The starting design was a nanobody whose three binding loops rested against a largely helical face of the target, an ArsR family transcriptional regulator from a candidate division WOR-3 bacterium. Nothing was measured in the laboratory: all structures and effects on binding were computed.

Target sequence: MHIKIMPRMGDIFSALANPVRLKIITLLSRNERCVCEIAVAIKRERSVTSRYLASLAQVGLLKSRRKGKMVLYRLKDKRVLKLLSIGQDMIKNPVKRQREER

Starting design: QVQLQESGGGLVQPGGSLRLSCAASGSVGGINTMGWYRQTPGNQRELVATISLSGTTNYADSLKGRFTISRENAENTVYLQMNSLKPEDTAIYYCKYTALVDLDTYLTYWGQGTQVTVSS

Co-folded model of the target and the binder:
Amino acid sequence: MHIKIMPRMGDIFSALANPVRLKIITLLSRNERCVCEIAVAIKRERSVTSRYLASLAQVGLLKSRRKGKMVLYRLKDKRVLKLLSIGQDMIKNPVKRQREER
Amino acid sequence: QVQLQESGGGLVQPGGSLRLSCAASGSVGGINTMGWYRQTPGNQRELVATISLSGTTNYADSLKGRFTISRENAENTVYLQMNSLKPEDTAIYYCKYTALVDLDTYLTYWGQGTQVTVSS
């Protein structure tokens, strides 16, 4: 019997239930970025930023590659953007189903 | 950053149909909503329809049933199928692209517009 430790649905939602992690996903939505750029954007030290990135990678939402001495992160599964989009839809149309622009 | 190219407008008789397209390029992808607005001379742009990345649609009340919005996410393209066209649908139709660039920050981009004229 081969046992793989796979992320459960709850692990994905737990990873997303944090404003800093949501910001990281939004920052990576169009472009990959190095750890330094992400750290500046979320206003955290590099070591803290790397832990956030590693936690998102562990549940399968991000992956990384080396470029020289830099580590670049990107979205591994772009379907996470649809989850965030649904969340934004719920915020914009809470009761009347009419959109507001911000 | 984001460029929008509308197409599909033109002259059509009452009762006819047109399909508008809008292709987004540049800094595309991410969480975005695309849509159509229209404008007649002397008036503000009015909502026609929007569609979110997840497929959630919103229509102006009077247009639902005659117009259908759809999108192709892989190509960052939004479509507006307009059926049973009436002279009052004559307007410049503008594509709108709204991108979430930070958790609470949106950027809005507009196309140059495509003319739809409904007359006999």
């Amino acid at each position: 019997m081969h046992i793989k430790i796979m992320p459960r649905m709850g692990d994905i939602f737990s990873a997303l239930a944090n404003p800093v992690r949501l910001k990281i996903i939004t920052l990576l939505s169009r472009n990959e970025r190095c750890v330094c750029e992400i750290a500046v954007a979320i206003k955290r030290e590099r070591s803290v930023t790397s832990r956030y990135l590693a936690s998102l990678a562990q549940v399968g939402l991000l992956k990384s590659r080396r470029k020289g001495k830099m580590v670049l992160y990107r979205l591994k599964d772009k379907r996470v953007l649809k989850l965030l989009s649904i969340g934004q839809d719920m915020i914009k149309n809470p009761v009347k189903r009419q959109r507001e622009e911000r | 950053q984001v460029q929008l190219q509308e197409s599909g407008g033109g002259l059509v008789q009452p009762g006819g149909s047109l399909r508008l397209s809008c292709a987004a390029s540049g800094s595309v992808g991410g969480i975005n909503t695309m849509g159509w607005y229209r404008q007649t001379p002397g008036n503000q742009r009015e909502l026609v329809a929007t569609i979110s990345l997840s497929g959630t649609t919103n229509y102006a009340d009077s247009l639902k049933g005659r117009f259908t919005i759809s999108r192709e996410n892989a190509e960052n393209t939004v479509y507006l199928q307009m059926n049973s066209l009436k002279p009052e649908d004559t307007a410049i139709y503008y594509c709108k692209y709204t991108a979430l660039v930070d958790l609470d920050t949106y950027l809005t981009y507009w196309g140059q517009g495509t003319q739809v004229t409904v007359s006999s």

Residues are numbered sequentially along each chain, without an antibody scheme. In the binder's CDR1, I31 lay against target L81, L84 and S85. In CDR2, L53 met target L81, K82 and S85, while S52, S54 and T56 hydrogen-bonded to target D89. CDR3 set L100 against target T26 and Q88 and L103 against target L22, with D102 and Y106 adding polar contacts.

The first design introduced A99I at a CDR3 alanine with no stable target contact. Following this edit, predicted binding was essentially unaltered. Isoleucine reached target R30, but binder Y106 left target K92, perhaps cancelling any gain. The edit was not kept.

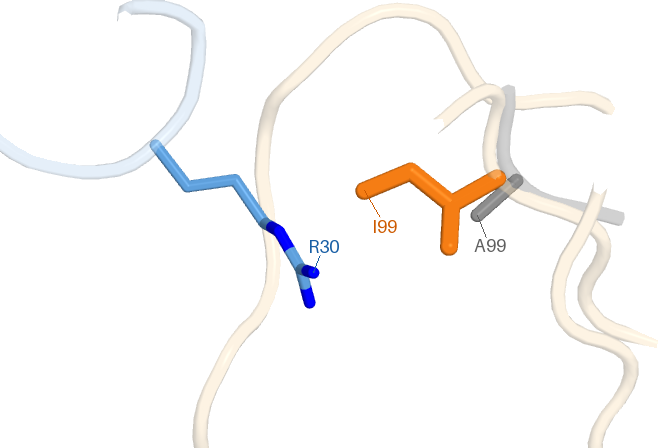
A99I beside target R30, with the old side chain gray, the new one orange and target residues blue. Throughout, dashed lines are the polar contacts of just the one model drawn; a bond that most other predictions lack is treated as absent in the text.

D102H and Y106L replaced an aspartate salt-bridged to target K23 and a tyrosine that hydrogen-bonded to target Q88 and leaned on K92. The pair seemed to leave modelled affinity lower. The binder shifted, histidine only grazed target K23, and leucine moved to target Q98 and R99. These contacts apparently did not make up for the original arrangement.

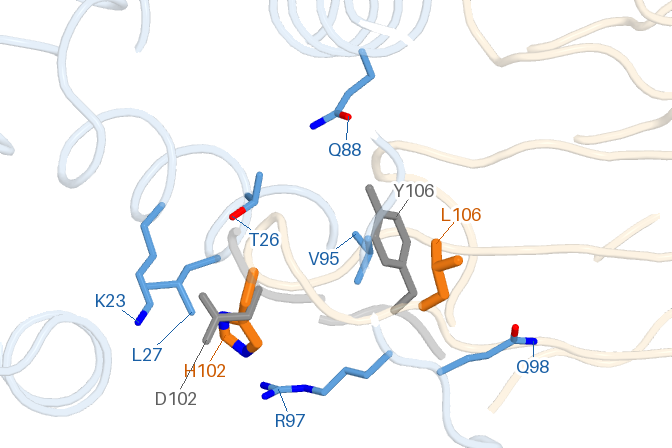
D102H and Y106L, with target residues including K23, Q88 and Q98.

S27G altered a CDR1 serine that brushed target R30, and the accompanying S54R replaced one that bonded to target S85 and D89 and touched I86. The prediction was that binding fell sharply. No reliable pose emerged. Arginine may have been too bulky so near the helix, although the glycine could also have contributed.

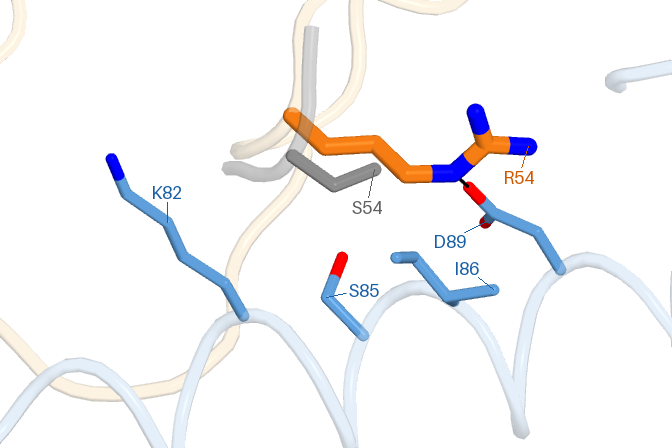
S54R beside target K82, S85, I86 and D89.

G29D gave a side chain to a CDR1 glycine that scarcely met target R30. In this variant, predicted recognition was poorer. Aspartate lay against R30 without forming a salt bridge, and the binder moved, losing the bridge from D102 to target K23. That displacement probably outweighed the new contact.

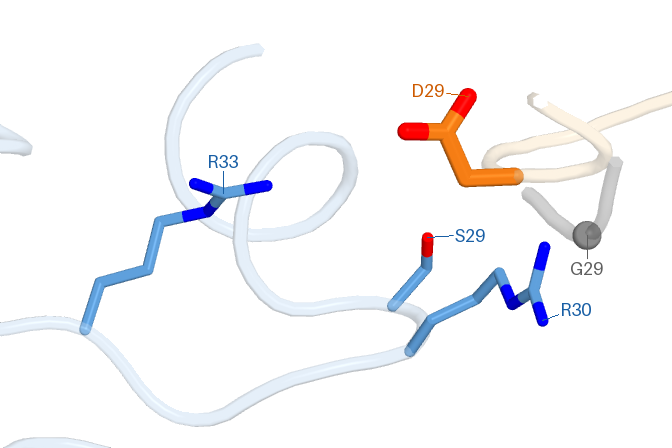
G29D near target S29, R30 and R33, with the old binder laid onto the new pose.

D102L and Y106F removed the groups that bonded to target K23 and Q88. Following these edits, computed binding was about the same. Both new residues made only glancing contact, suggesting that the salt bridge and hydrogen bond were dispensable, as polar bonds competing with water often are. The starting design remained the best so far.

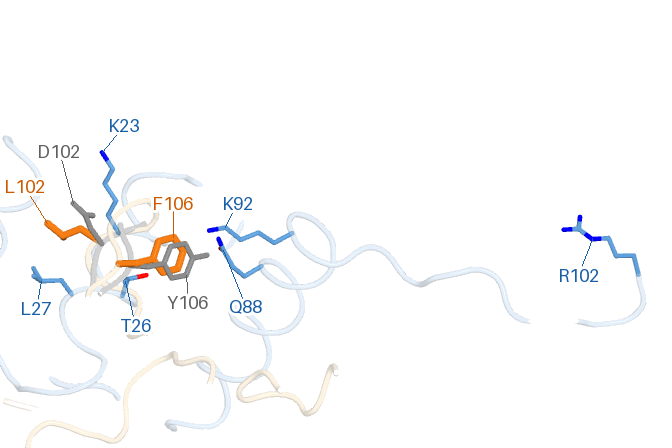
D102L and Y106F, with target residues including K23, Q88 and K92.

G29V and D102N enlarged the glycine near target R30 and neutralized the partner of target K23. Together they appeared to lower predicted affinity. Both residues only skimmed those neighbours, and binder I31 lost target S85. Since the previous design tolerated losing the charge, the branched valine was a plausible cause.

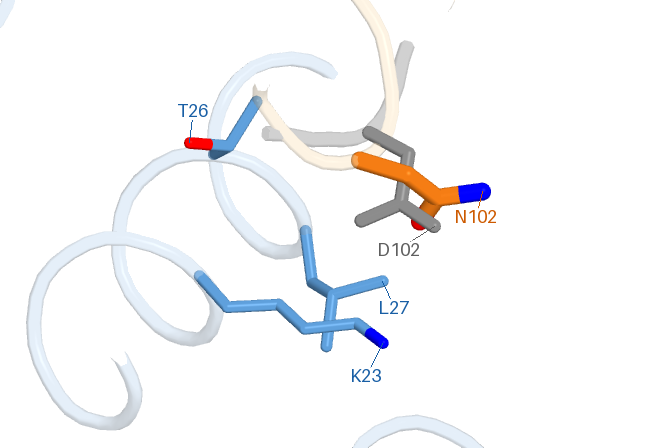
D102N beside target K23, T26 and L27.

The next design combined V28E, T33D, V101Q and D102Q. Both valines had lightly touched target R30, V101 also grazing T26; T33 had no steady partner, and D102 paired with target K23. Here the prediction put binding far down. The complex could not be placed with confidence, leaving no contacts to explain the loss.

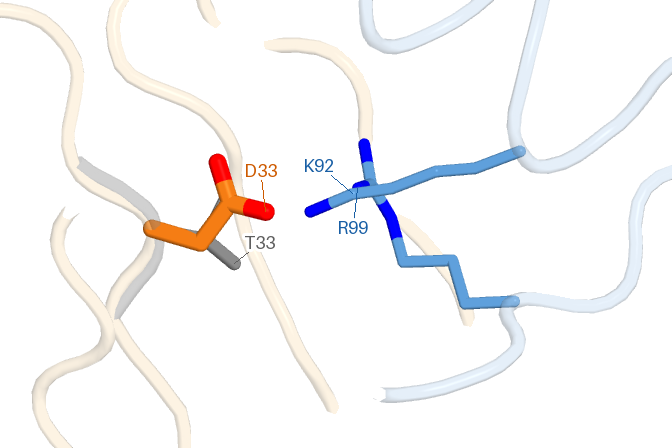
T33D near target K92 and R99, with the variant laid onto the earlier pose.

S54H put a ring in place of the serine beside target S85, I86 and D89. In this variant, modelled recognition was poorer. Histidine touched all three and K82, bonding to S85 and D89, but binder S52 and T56 both lost their bonds to D89. The larger residue seemed to gain contacts at its neighbours' expense.

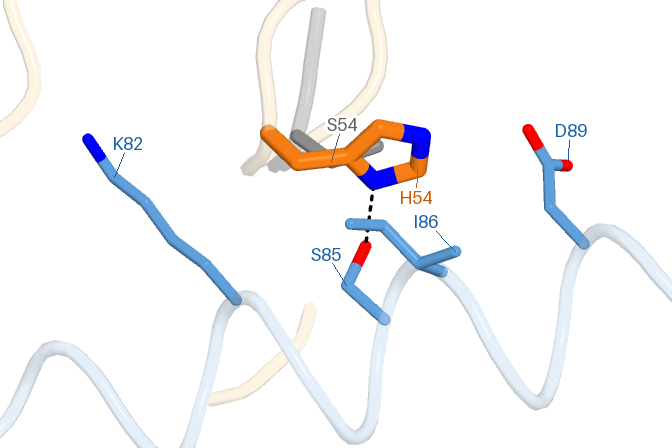
S54H among target K82, S85, I86 and D89.

S27H and S54A changed the serine at the edge of target R30 and the same CDR2 serine. Following these edits, predicted binding was enhanced, and this became the best design so far. H27 rested on R30 and hydrogen-bonded to it through its own backbone. A54 gave up target D89 but kept the backbone bond to S85 and fitted against S85 and I86, while binder Y106 left target K92. Either the hold on R30 or the compact alanine could explain the gain.

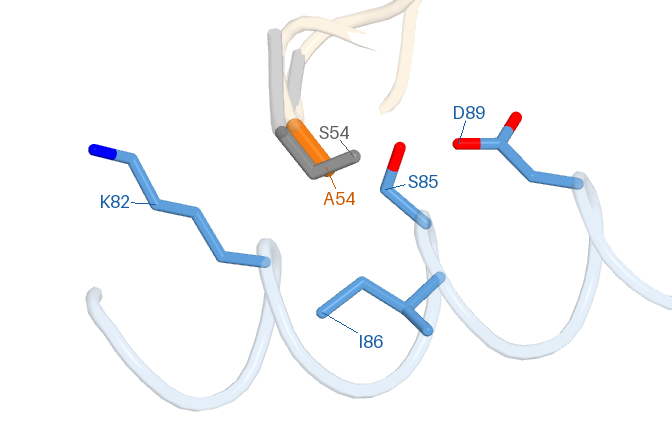
S54A beside target K82, S85, I86 and D89.

On this new background, S52K replaced a serine hydrogen-bonded to target D89. It appeared to leave computed affinity much lower, and no dependable pose was found. Although lysine complements aspartate in charge, it was probably too long for this space.

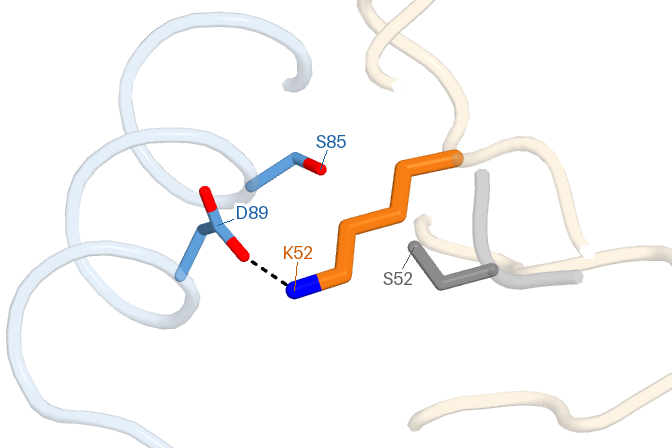
S52K beside target S85 and D89.

V28T, G29S, I31M and L100F changed two residues skirting target R30, the isoleucine on target L81, L84 and S85, and the leucine on target T26. The prediction was a steep drop in binding. M31 lost S85, and F100 exchanged T26 for target Q88, while the other two edited residues contributed little contact. Poor fit of the longer or bulkier hydrophobic side chains was a possible cause.

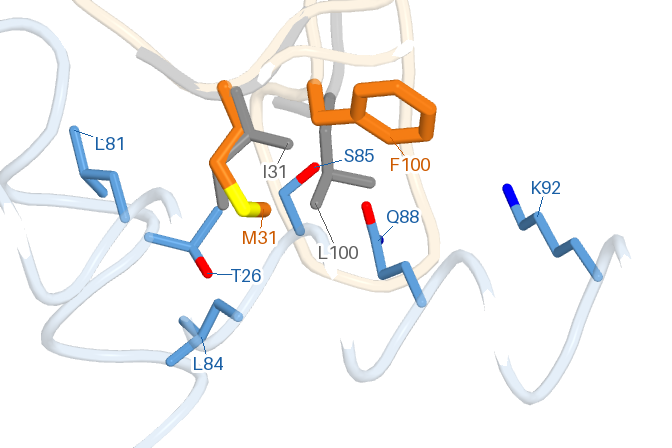
I31M and L100F, with target residues including T26, L81, L84 and Q88.

A99I was then made alongside H27 and A54, again replacing an alanine without a steady partner. In this variant, predicted recognition was better, and the edit was kept. Isoleucine lay against target R30 as before, but no contact was lost, binder Y106 having already left target K92. That difference may explain why the same edit now helped.

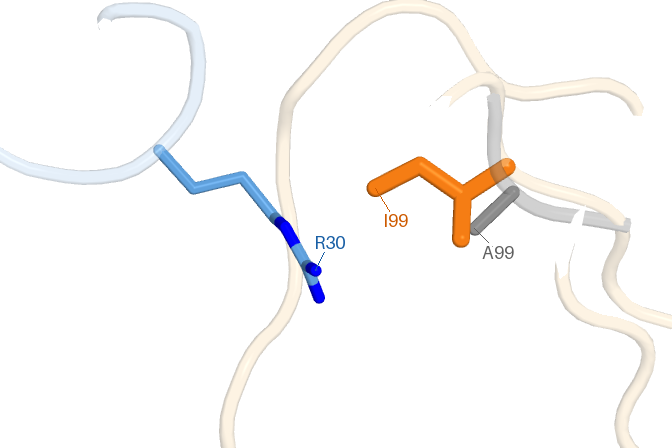
A99I beside target R30.

G29S added a small polar side chain to the glycine bordering target R30. Following this edit, modelled binding was little altered, and it was set aside. The serine bonded to the backbone of target S29 and, through its own backbone, to R30. Binder H27 also gained a bond to R30, but L53 withdrew from target K82 and S85, possibly offsetting these gains.

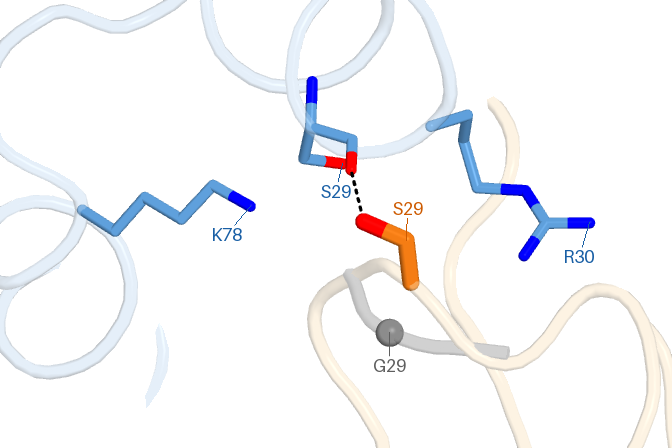
Binder G29S near target S29, R30 and K78.

V28T replaced a valine in marginal contact with target R30. It seemed to leave predicted affinity where it was, and was not retained. The similarly shaped threonine was just as peripheral, so its hydroxyl presumably had little to engage.

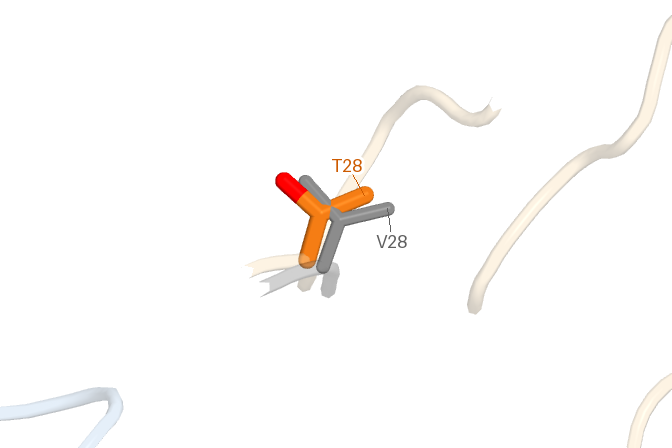
V28T, with no target residue close enough to be drawn.

G29D, N58P, L100F and L103M came together. G29 and N58 had grazed target R30 and N93 respectively, L100 lay on target T26, and L103 covered target P19, L22 and K23. Binding was predicted to fall greatly. D29 formed a salt bridge with target K78 and F100 kept T26, but M103 retained only L22, and binder L53 lost target S85. Reduced packing or a proline-constrained CDR2 may have contributed, though G29D had already been unfavorable alone.

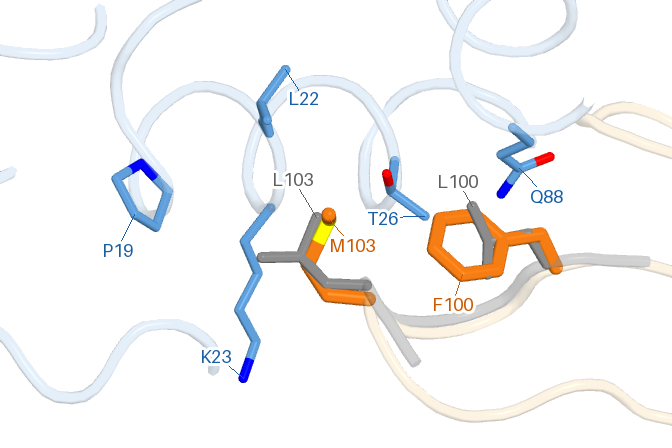
L100F and L103M near target P19, L22, K23, T26 and Q88.

V28T and G29S, both beside target R30, were next joined by I31V, at the contact with target L81, L84 and S85, and Y106T, at the bond to target Q88. In this variant, computed recognition was better, and all four edits were carried forward. V31 kept its partners, T28 stayed peripheral and T106 had no steady contact. Binder S29 and H27 made the bonds seen with G29S alone, while L53 now gained a backbone bond to target S85. The smaller valine may have let both loops settle together, but its effect was not isolated.

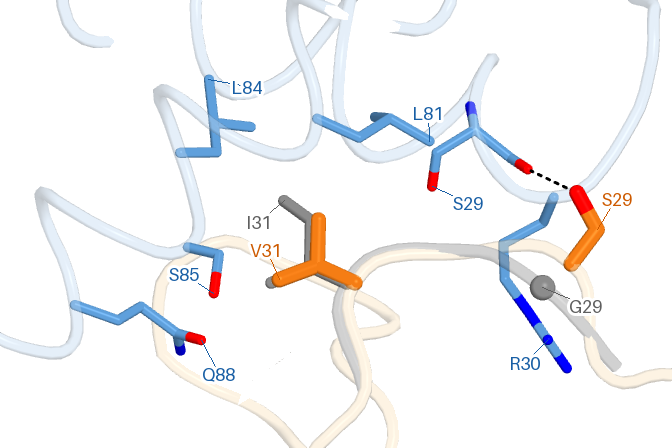
I31V and G29S, with target residues including S29, R30, L81, L84 and S85.

A54D replaced the alanine that touched target I86 and bonded through its backbone to S85. Following this edit, predicted binding was severely reduced, with no credible pose. A carboxylate beside target D89 would probably be repelled, and its bulk may also have mattered, as with histidine and arginine.

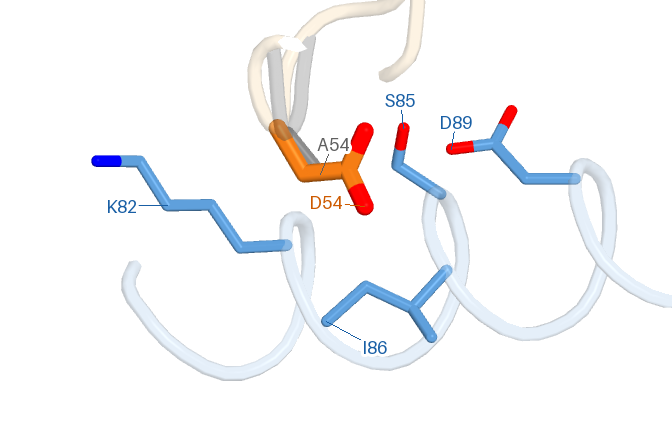
A54D near target K82, S85, I86 and D89, with the variant laid onto the earlier pose.

The best design overall carried S27H, V28T, G29S, I31V, S54A, A99I and Y106T. It was predicted to bind far better than the starting design, through a confidently modelled interface.

Final design: QVQLQESGGGLVQPGGSLRLSCAASGHTSGVNTMGWYRQTPGNQRELVATISLAGTTNYADSLKGRFTISRENAENTVYLQMNSLKPEDTAIYYCKYTILVDLDTTLTYWGQGTQVTVSS

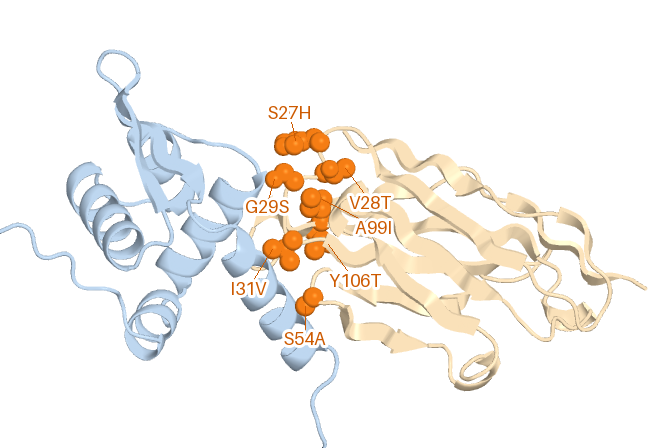
The final complex, with the target pale blue, the binder pale orange and side chains that differ from the start as orange spheres.

Overall, the predictions favored small binder residues along the target helix bearing S85 and D89: hydroxyls at 52 and 56 and alanine at 54, with aliphatic residues at 31 and 53 covering target L81. Around target R30, they favored histidine at 27 and isoleucine at 99, with serine at 29 as part of a combination. Leucines at 100 and 103 covered the target's P19 to T26 stretch, whereas the polar bonds from binder 102 and 106 appeared replaceable in some settings. The predictions argued against lysine at 52, large or charged residues at 54 and aspartate at 29, and, less certainly, against valine at 29, methionine at 31 or 103 and phenylalanine at 100, which were tried only alongside other edits.